# Side chain by side chain: a minibinder for an Aquitalea DUF3304 protein

The target is a DUF3304 domain-containing protein from Aquitalea, and the sequence shown may be just one domain of it. Its binding site combines a lysine-bearing loop, the helix that follows it, a strand and a separate helical surface.

Target sequence: MNYQLYRNMLARLCSALLAGGLLSSCVSLGPGDMGVALTAINYTEDDYDAVGIAMPDDIKTFEAMDRVSAYGGSGTMCCVALPEKWQPGMKIVVLTQAGTKAKTLEEWDKEKIPVIPHQVDVPRYTMPARVWIQIMSPDKVLVTVSNYSPENPNWPGEIKGGPIPSVEYRRKIWLRDYKIMTNDLRVLEQGVKENPEKEKLYSRNIEYLKGKIKLMELKKP

Starting binder, 63 residues: MALEEALPDTQKAELKKVEAIKDPKKKLKALIALRKLHRRRNGSSAEAEILFQELYEEYKKEI

Structure prediction before any mutation:
């Protein structure tokens, strides 16, 4: 079996799946419903191991989720069904799970961080669009339906703009990262000094670390 | 030797526990779990990623 014949069979299979998938993803999930993407934004200094949407029939189980760092955004999650027409009193259930405090695999296995459901109002929308989850505190979660990000002037949500870390938080993270990077560089350079044939293995990372540390020193908050 | 010093003390201790696992499949699964925990607690660093990748390749050969 030569590579060309195998490749041609796979290409035909992939083309059929791709075409079917693309066409299907443009179709509403049910009568009058449209599947939309989700993004979470964390306005707190706490990490979340999971943020997402509950299953319709099980409010403690994620249908979709992503990890969200402090003052960060998630990737794109898919999908939640929104009716084509907004109705008064619409709600969704957002689930959050705080970031692990575990330092060991044993602690992590024993850790019992609960998944917390939040019943969140869906604000009026004219057309279904991306659902933005904005985490303001452990017990305050908001949703906005918008094709624009919070930084855009056309953002319809009450909470405008992205998360802005405090100067104190930025200094804490800078120092943490600086210590990690300077220690990493020291260890790699010592490794090459002790075993010169490792230079090929480490040299790219050494140059990366040197450049990164220099930029950090110039931009110390 | 040098790469392990880039890890926090608790992660160094955890790595020693993983290295002591006799079953190659369990050892590899534990390494994968430890790499994931390190990323969640400490973020990613170039040295830690090199270490974990080298160990991954070594442990995989035992399976």
């Amino acid at each position: 079996m030569n590579y060309q014949l195998y490749r041609n069979m796979l290409a035909r299979l992939c083309s059929a799946l791709l075409a079917g998938g693309l066409l299907s993803s443009c179709v509403s999930l049910g009568p009058g419903d449209m599947g939309v993407a989700l993004t979470a934004i964390n306005y707190t200094e706490d990490d979340y191991d999971a943020v997402g949407i509950a299953m319709p029939d099980d409010i403690k189980t994620f249908e979709a989720m992503d990890r969200v760092s402090a003052y960060g955004g998630s990737g794109t999650m898919c999908c939640v069904a929104l009716p084509e027409k907004w109705q008064p009193g619409m709600k969704i259930v957002v689930l959050t799970q705080a970031g692990t405090k575990a330092k060991t695999l044993e602690e992590w296995d024993k850790e019992k961080i609960p998944v917390i459901p939040h019943q969140v109002d869906v604000p009026r929308y004219t057309m279904p669009a991306r659902v933005w989850i904005q985490i303001m505190s452990p017990d305050k979660v908001l949703v906005t339906v918008s094709n624009y990000s919070p930084e855009n002037p056309n953002w319809p949500g009450e909470i405008k703009g992205g998360p802005i870390p405090s100067v104190e938080y930025r200094r804490k993270i800078w120092l943490r990262d600086y210590k990690i990077m300077t220690n990493d560089l020291r260890v790699l350079e010592q490794g090459v000094k002790e075993n010169p044939e490792k230079e090929k293995l480490y040299s790219r990372n050494i140059e990366y670390l040197k450049g990164k540390i220099k930029l950090m020193e110039l931009k110390k908050p | 030797m040098a790469l392990e010093e880039a890890l926090p003390d608790t992660q160094k201790a955890e790595l020693k526990k993983v290295e002591a696992i006799k079953d190659p499949k369990k050892k590899l699964k534990a390494l994968i779990a430890l790499r994931k925990l390190h990323r969640r607690r400490n973020g990613s660093s170039a040295e830690a990623e090199i270490l974990f990748q080298e160990l991954y390749e070594e442990y995989k050969k035992e399976i």

All structures and binding effects described here come from computation, not from measurement. Mutations are always in the binder, and each candidate is compared with the running best.

## 1. A33S

Can you tell me what A33S does to affinity for the target?

Prediction: Leaves it about unchanged. Alanine and serine are both small, and from this spot in helix 2 either one only grazes target L105 and W108. The starting design remains the running best.

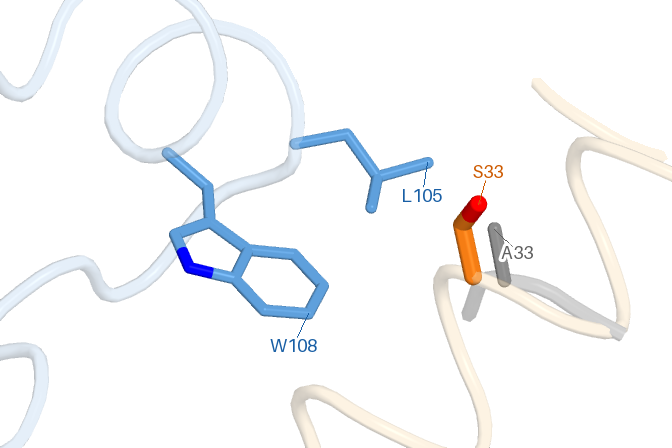
A33S beside target L105 and W108, with the old side chain gray, the new one orange and target residues blue. The close-ups each come from a single predicted structure, whose polar contacts are dashed; the text follows the consensus of the predictions, so the two can differ.

## 2. N42F

What does N42F do to the strength of the complex?

Prediction: Strengthens it greatly. The loop asparagine hardly reaches target I180, whereas phenylalanine rests against target K103, whose long hydrocarbon stem plausibly suits an aromatic ring. Binder L37 trades target L105 for K103, and binder R41 adds packing against target T100 and a hydrogen bond to the K101 backbone. N42F is carried forward.

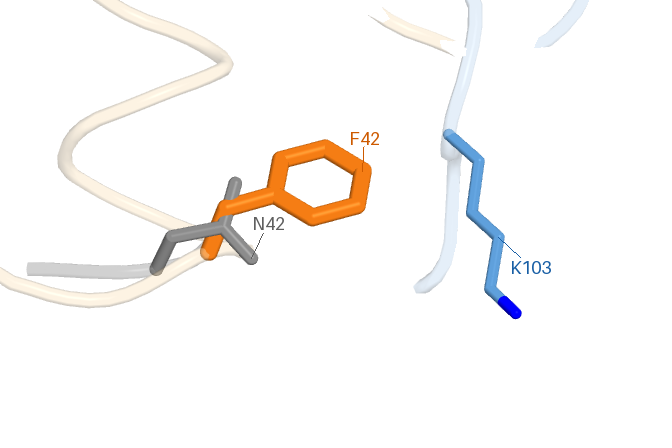
N42F with target K103.

## 3. S44E

Is binding to the target worse or better with S44E?

Prediction: Far worse. Either loop residue merely brushes target I180, although binder L37 loses its contact with target K103. These small differences do not explain so large a drop. S44 stays.

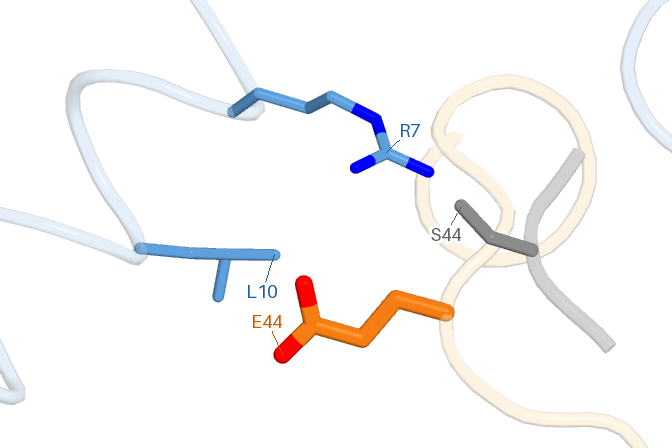
S44E with target R7 and L10.

## 4. A30L and R40F

What do A30L and R40F together do to affinity?

Prediction: Lower it sharply, and the binder cannot be placed reliably. In helix 2 of the running best, A30 skims target L105, while R40 forms a salt bridge with target D49 and lies against R67, T100 and W108. Phenylalanine cannot make that bridge, a likely cost, but the bulkier leucine may contribute too. Neither is kept.

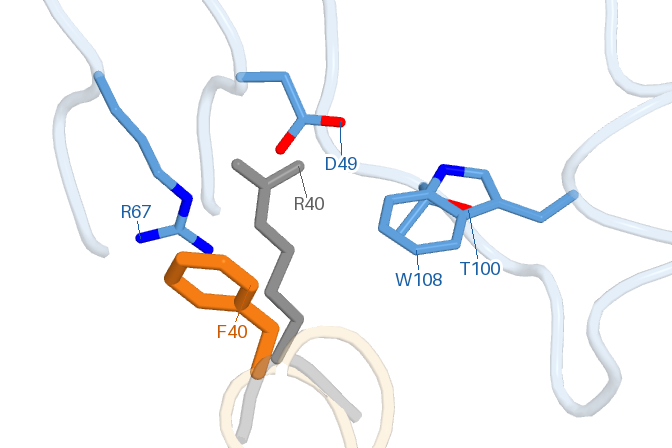
R40F laid onto the earlier design's pose, with target D49, R67, T100 and W108.

## 5. E14M and L34F

What do E14M and L34F do to the strength of the complex?

Prediction: Weaken it greatly, leaving the binding geometry uncertain. E14, in helix 1, ordinarily sits against target T104 and hydrogen-bonds to the L105 backbone, while L34, in helix 2, touches that same leucine. Methionine lacks the carboxylate and phenylalanine may crowd the site, so either could be responsible. Both are dropped.

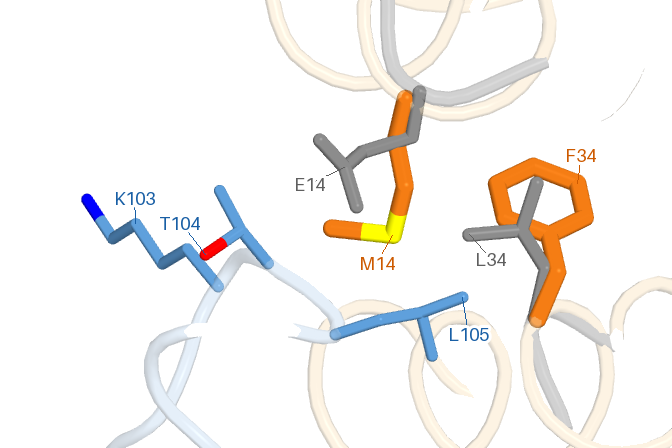
E14M and L34F laid onto the earlier design's pose, with target K103, T104 and L105.

## 6. L37T and S45T

Is binding worse or better with L37T and S45T?

Prediction: Far worse, with the binder in a different pose. L37, in helix 2, nestles among target A102, K103, T104 and W108, but the shorter, more polar threonine finds no lasting partner. Loop position 45 exchanges its hydrogen bond to target D184 for glancing contact with S69 and A70. Either loss could matter, and neither mutation is kept.

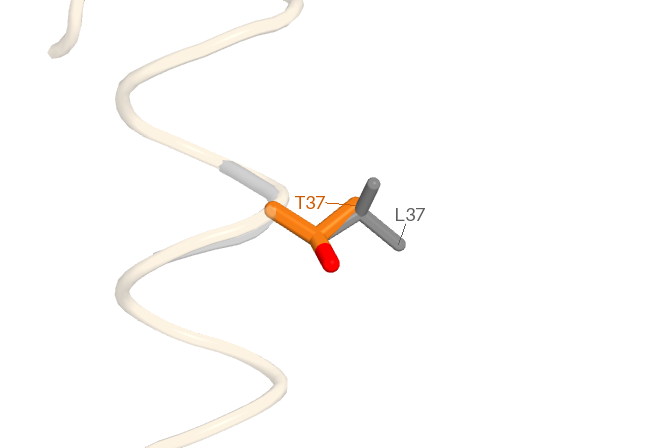
L37T with the old binder laid onto the new pose and no target residue near enough to draw.

## 7. A33S and A46V

Can you say what A33S and A46V do to affinity?

Prediction: Raise it. Position 46, in helix 3, goes from faint contact with target D184 to a hydrogen bond made through its own backbone. Position 33 still only grazes target L105 and W108. Valine may settle the backbone favorably, and A33S made little difference earlier, but A46V is not tested alone. Both join the running best.

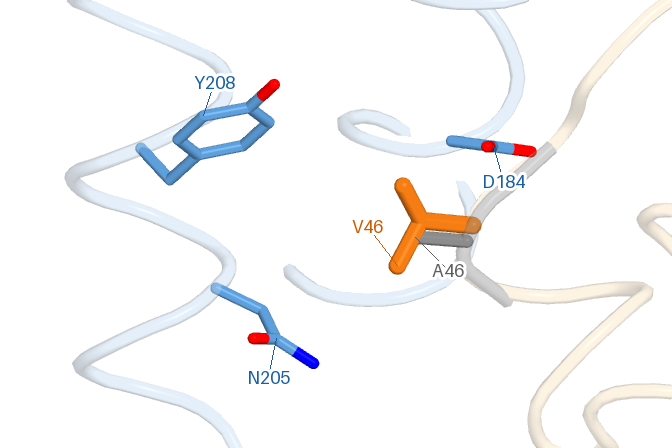
A46V with target D184, N205 and Y208.

## 8. L37T and E47S

How does the strength of the complex respond to L37T and E47S?

Prediction: It falls steeply. In helix 3, serine removes a negative charge next to target D184 and hydrogen-bonds to it, though contact with L188 goes. At position 37, threonine retains only target W108, and binder R40 and R41 lose packing against target T100. The lost packing seems to outweigh the new bonds. The pair is set aside.

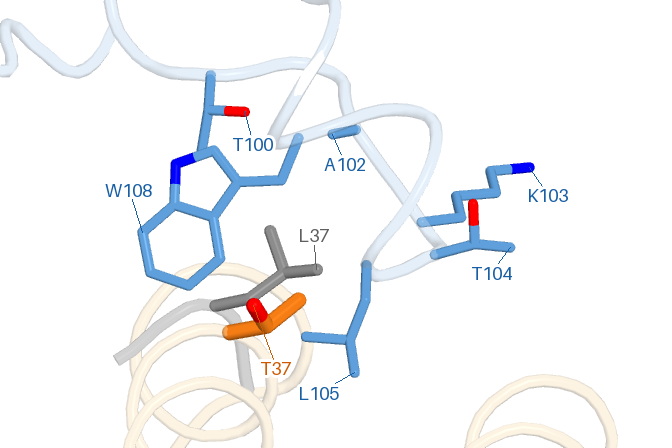
L37T with target T100, A102, K103, T104, L105 and W108.

## 9. G43L and S44M

Is binding worse or better with G43L and S44M?

Prediction: Far worse. Glycine scarcely meets target R176 and I180, while leucine presses against D177 and I180. Methionine loses serine's faint touch on I180. The contacts give no clear cause, though this binder loop may need glycine's backbone freedom or serine's small size. Neither mutation is retained.

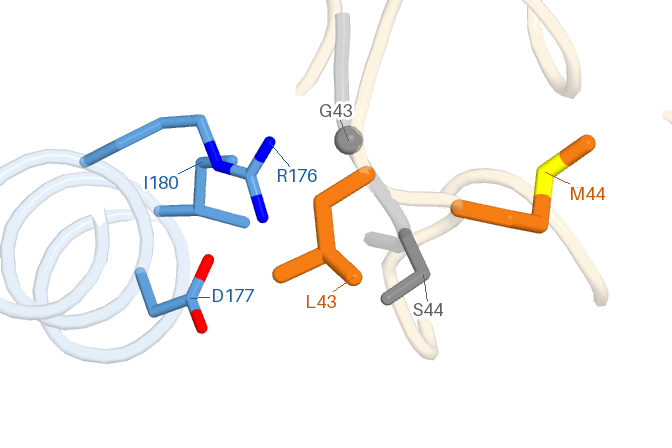
G43L and S44M with target R176, D177 and I180.

## 10. Q11V and L34P

What happens to affinity with Q11V and L34P?

Prediction: It drops sharply, and no dependable pose emerges. Q11, in helix 1, has only marginal contact with target K103, whereas L34 leans on target L105. Proline tends to disrupt helices, making it the likelier cause, though the pair is not separated. Both are discarded.

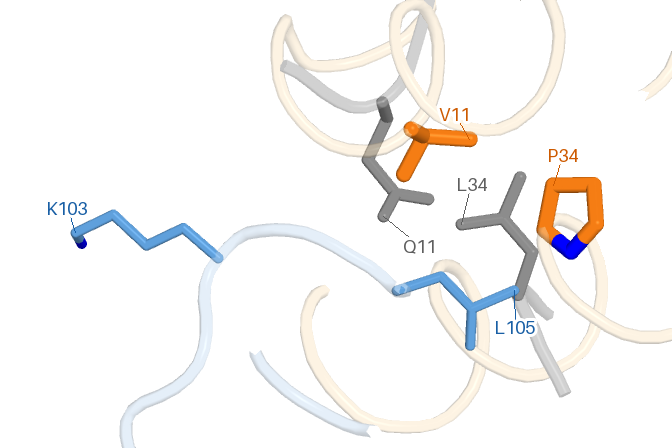
L34P and Q11V with target K103 and L105.

## 11. F42W

What does F42W do to the strength of the complex?

Prediction: Weakens it. Tryptophan still lies against target K103, binder T10 joins it there, and binder V46 reaches target N205 and Y208. Yet binder L37 loses K103, so the larger ring may disturb the local fit despite the added contacts. F42 stays.

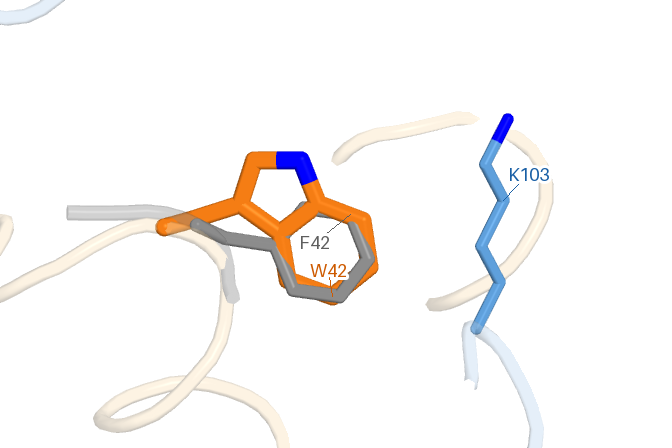
F42W with target K103.

## 12. S45L

Is binding worse or better with S45L?

Prediction: Far worse, with no trustworthy placement of the binder. Serine hydrogen-bonds to target D184. Leucine has no hydroxyl and would put hydrocarbon bulk beside that carboxylate, which probably explains the loss. S45 stays.

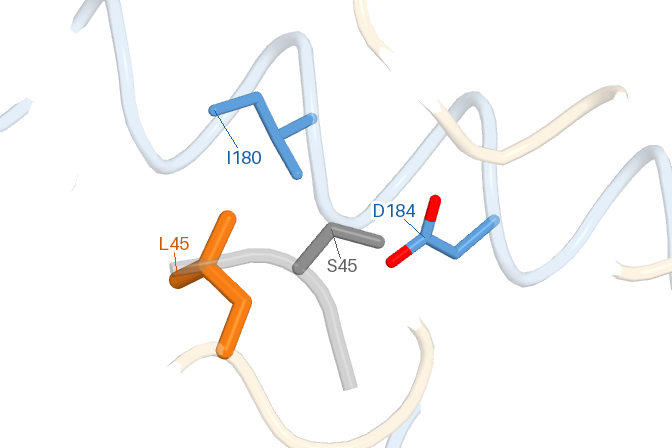
S45L with target I180 and D184.

## 13. E14D and R40K

Can you tell me what E14D and R40K do to affinity?

Prediction: Lower it greatly, and the pose is unresolved. Both charges are preserved, so geometry probably matters. Aspartate may fall short of the target L105 backbone, and lysine may not reproduce arginine's fit with target D49 and W108. Neither is kept.

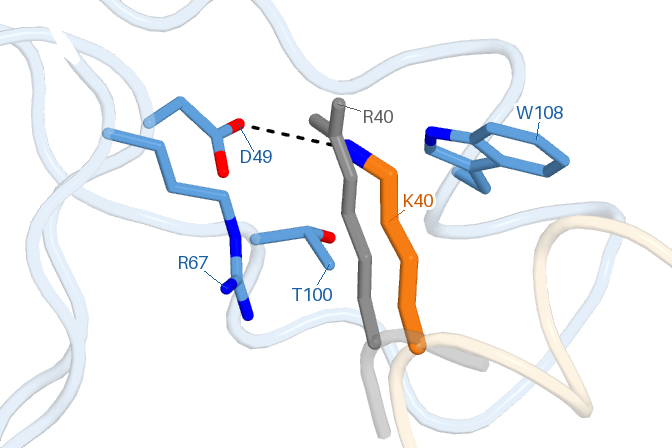
R40K with target D49, R67, T100 and W108.

## 14. R41Q

What does R41Q do to the strength of the complex?

Prediction: Weakens it. From helix 2, arginine runs along target T100, K101 and A102, hydrogen-bonding to the backbone of the last two. Glutamine holds only A102. That smaller grip apparently costs more than is gained by removing a positive charge near target K103. R41 stays.

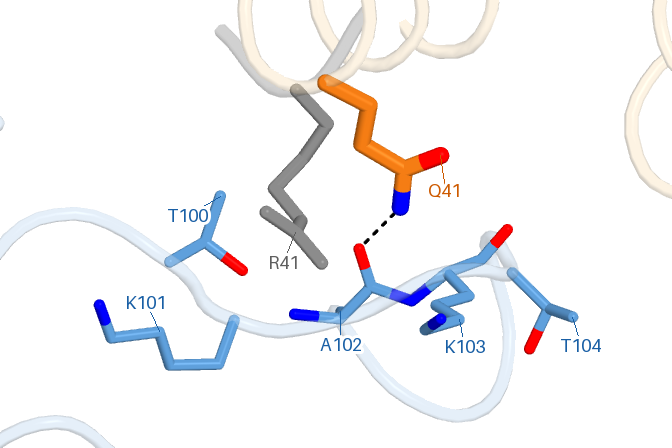
R41Q with the target loop from T100 to T104.

## 15. E5L and S33D

Is binding worse or better with E5L and S33D?

Prediction: Far worse, and the pose shifts. Loop position 5 gives up its backbone hydrogen bond to target N183 and lies against D184, V187 and L188, while aspartate meets target L105 more closely than serine does. Binder L37 loses target A102 and K103, suggesting that the new contacts come at the expense of the existing fit. Both mutations are dropped.

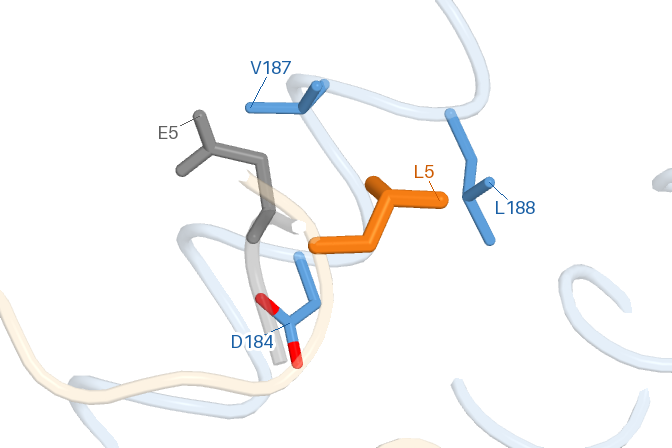
E5L with target D184, V187 and L188, the old binder laid onto the new pose.

## 16. R41T and V46M

What do R41T and V46M do to affinity?

Prediction: Leave it about the same. Threonine keeps the bond to the target A102 backbone and touches K103, but loses T100 and K101. Methionine replaces valine's backbone bond to target D184 with packing against N205, Y208 and L209. That packing may offset the loss of arginine. The running best is unchanged.

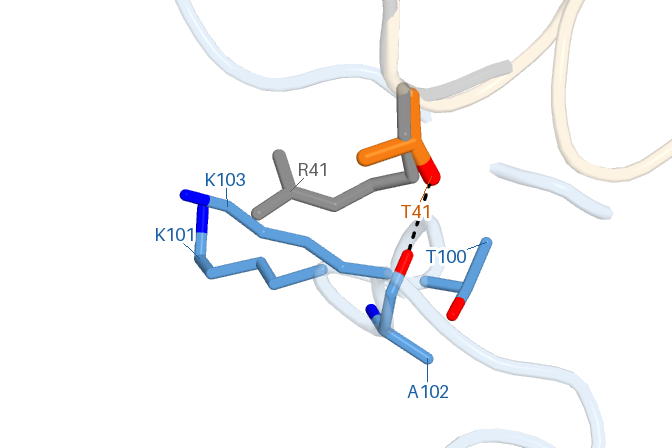
R41T with target T100, K101, A102 and K103.

## 17. E14R

What does E14R do to the strength of the complex?

Prediction: Weakens it greatly, with no reliable bound arrangement. Glutamate sits by target T104 and can accept a hydrogen bond from the L105 backbone. Arginine is longer, positive and a donor, so it probably cannot fill that role. E14 stays.

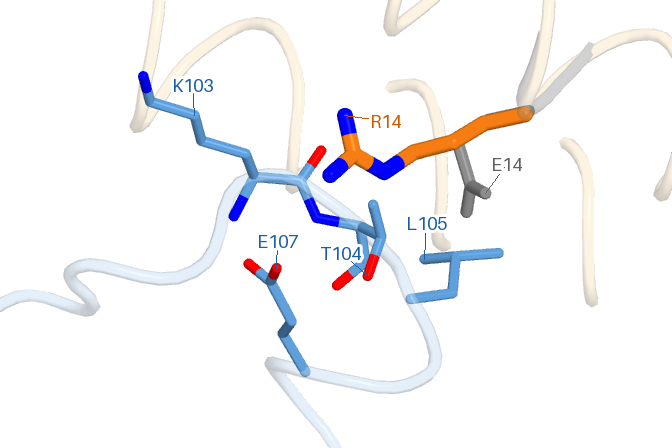
E14R laid onto the earlier design's pose, with target K103, T104, L105 and E107.

## What the target asks of a binder

The best design is candidate 7, which carries A33S, N42F and A46V. It is predicted to bind far better than the start, with a confidently modelled interface.

Final sequence: MALEEALPDTQKAELKKVEAIKDPKKKLKALISLRKLHRRRFGSSVEAEILFQELYEEYKKEI

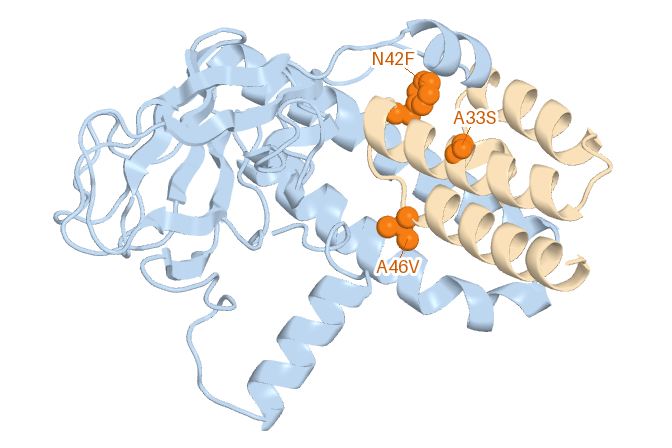
The final complex, with the target pale blue, the binder pale orange and side chains that differ from the start as orange spheres.

Along target T100 to W108, the predictions favor leucines at binder positions 34 and 37, phenylalanine at 42, and E14 and R41 hydrogen-bonding to the target backbone, with R40 bridging to target D49. The evidence for L34, L37 and R40 comes only from paired mutations. At target D184, they favor serine's small hydroxyl side chain at 45, with valine beside it at 46.

The predictions disfavor a reversed charge at 14, a larger ring at 42, glutamate at 44 and leucine at 45. Shortening R41 is tolerated here only as threonine paired with V46M. Extra contacts elsewhere seldom make up for a loosened hold on the target loop.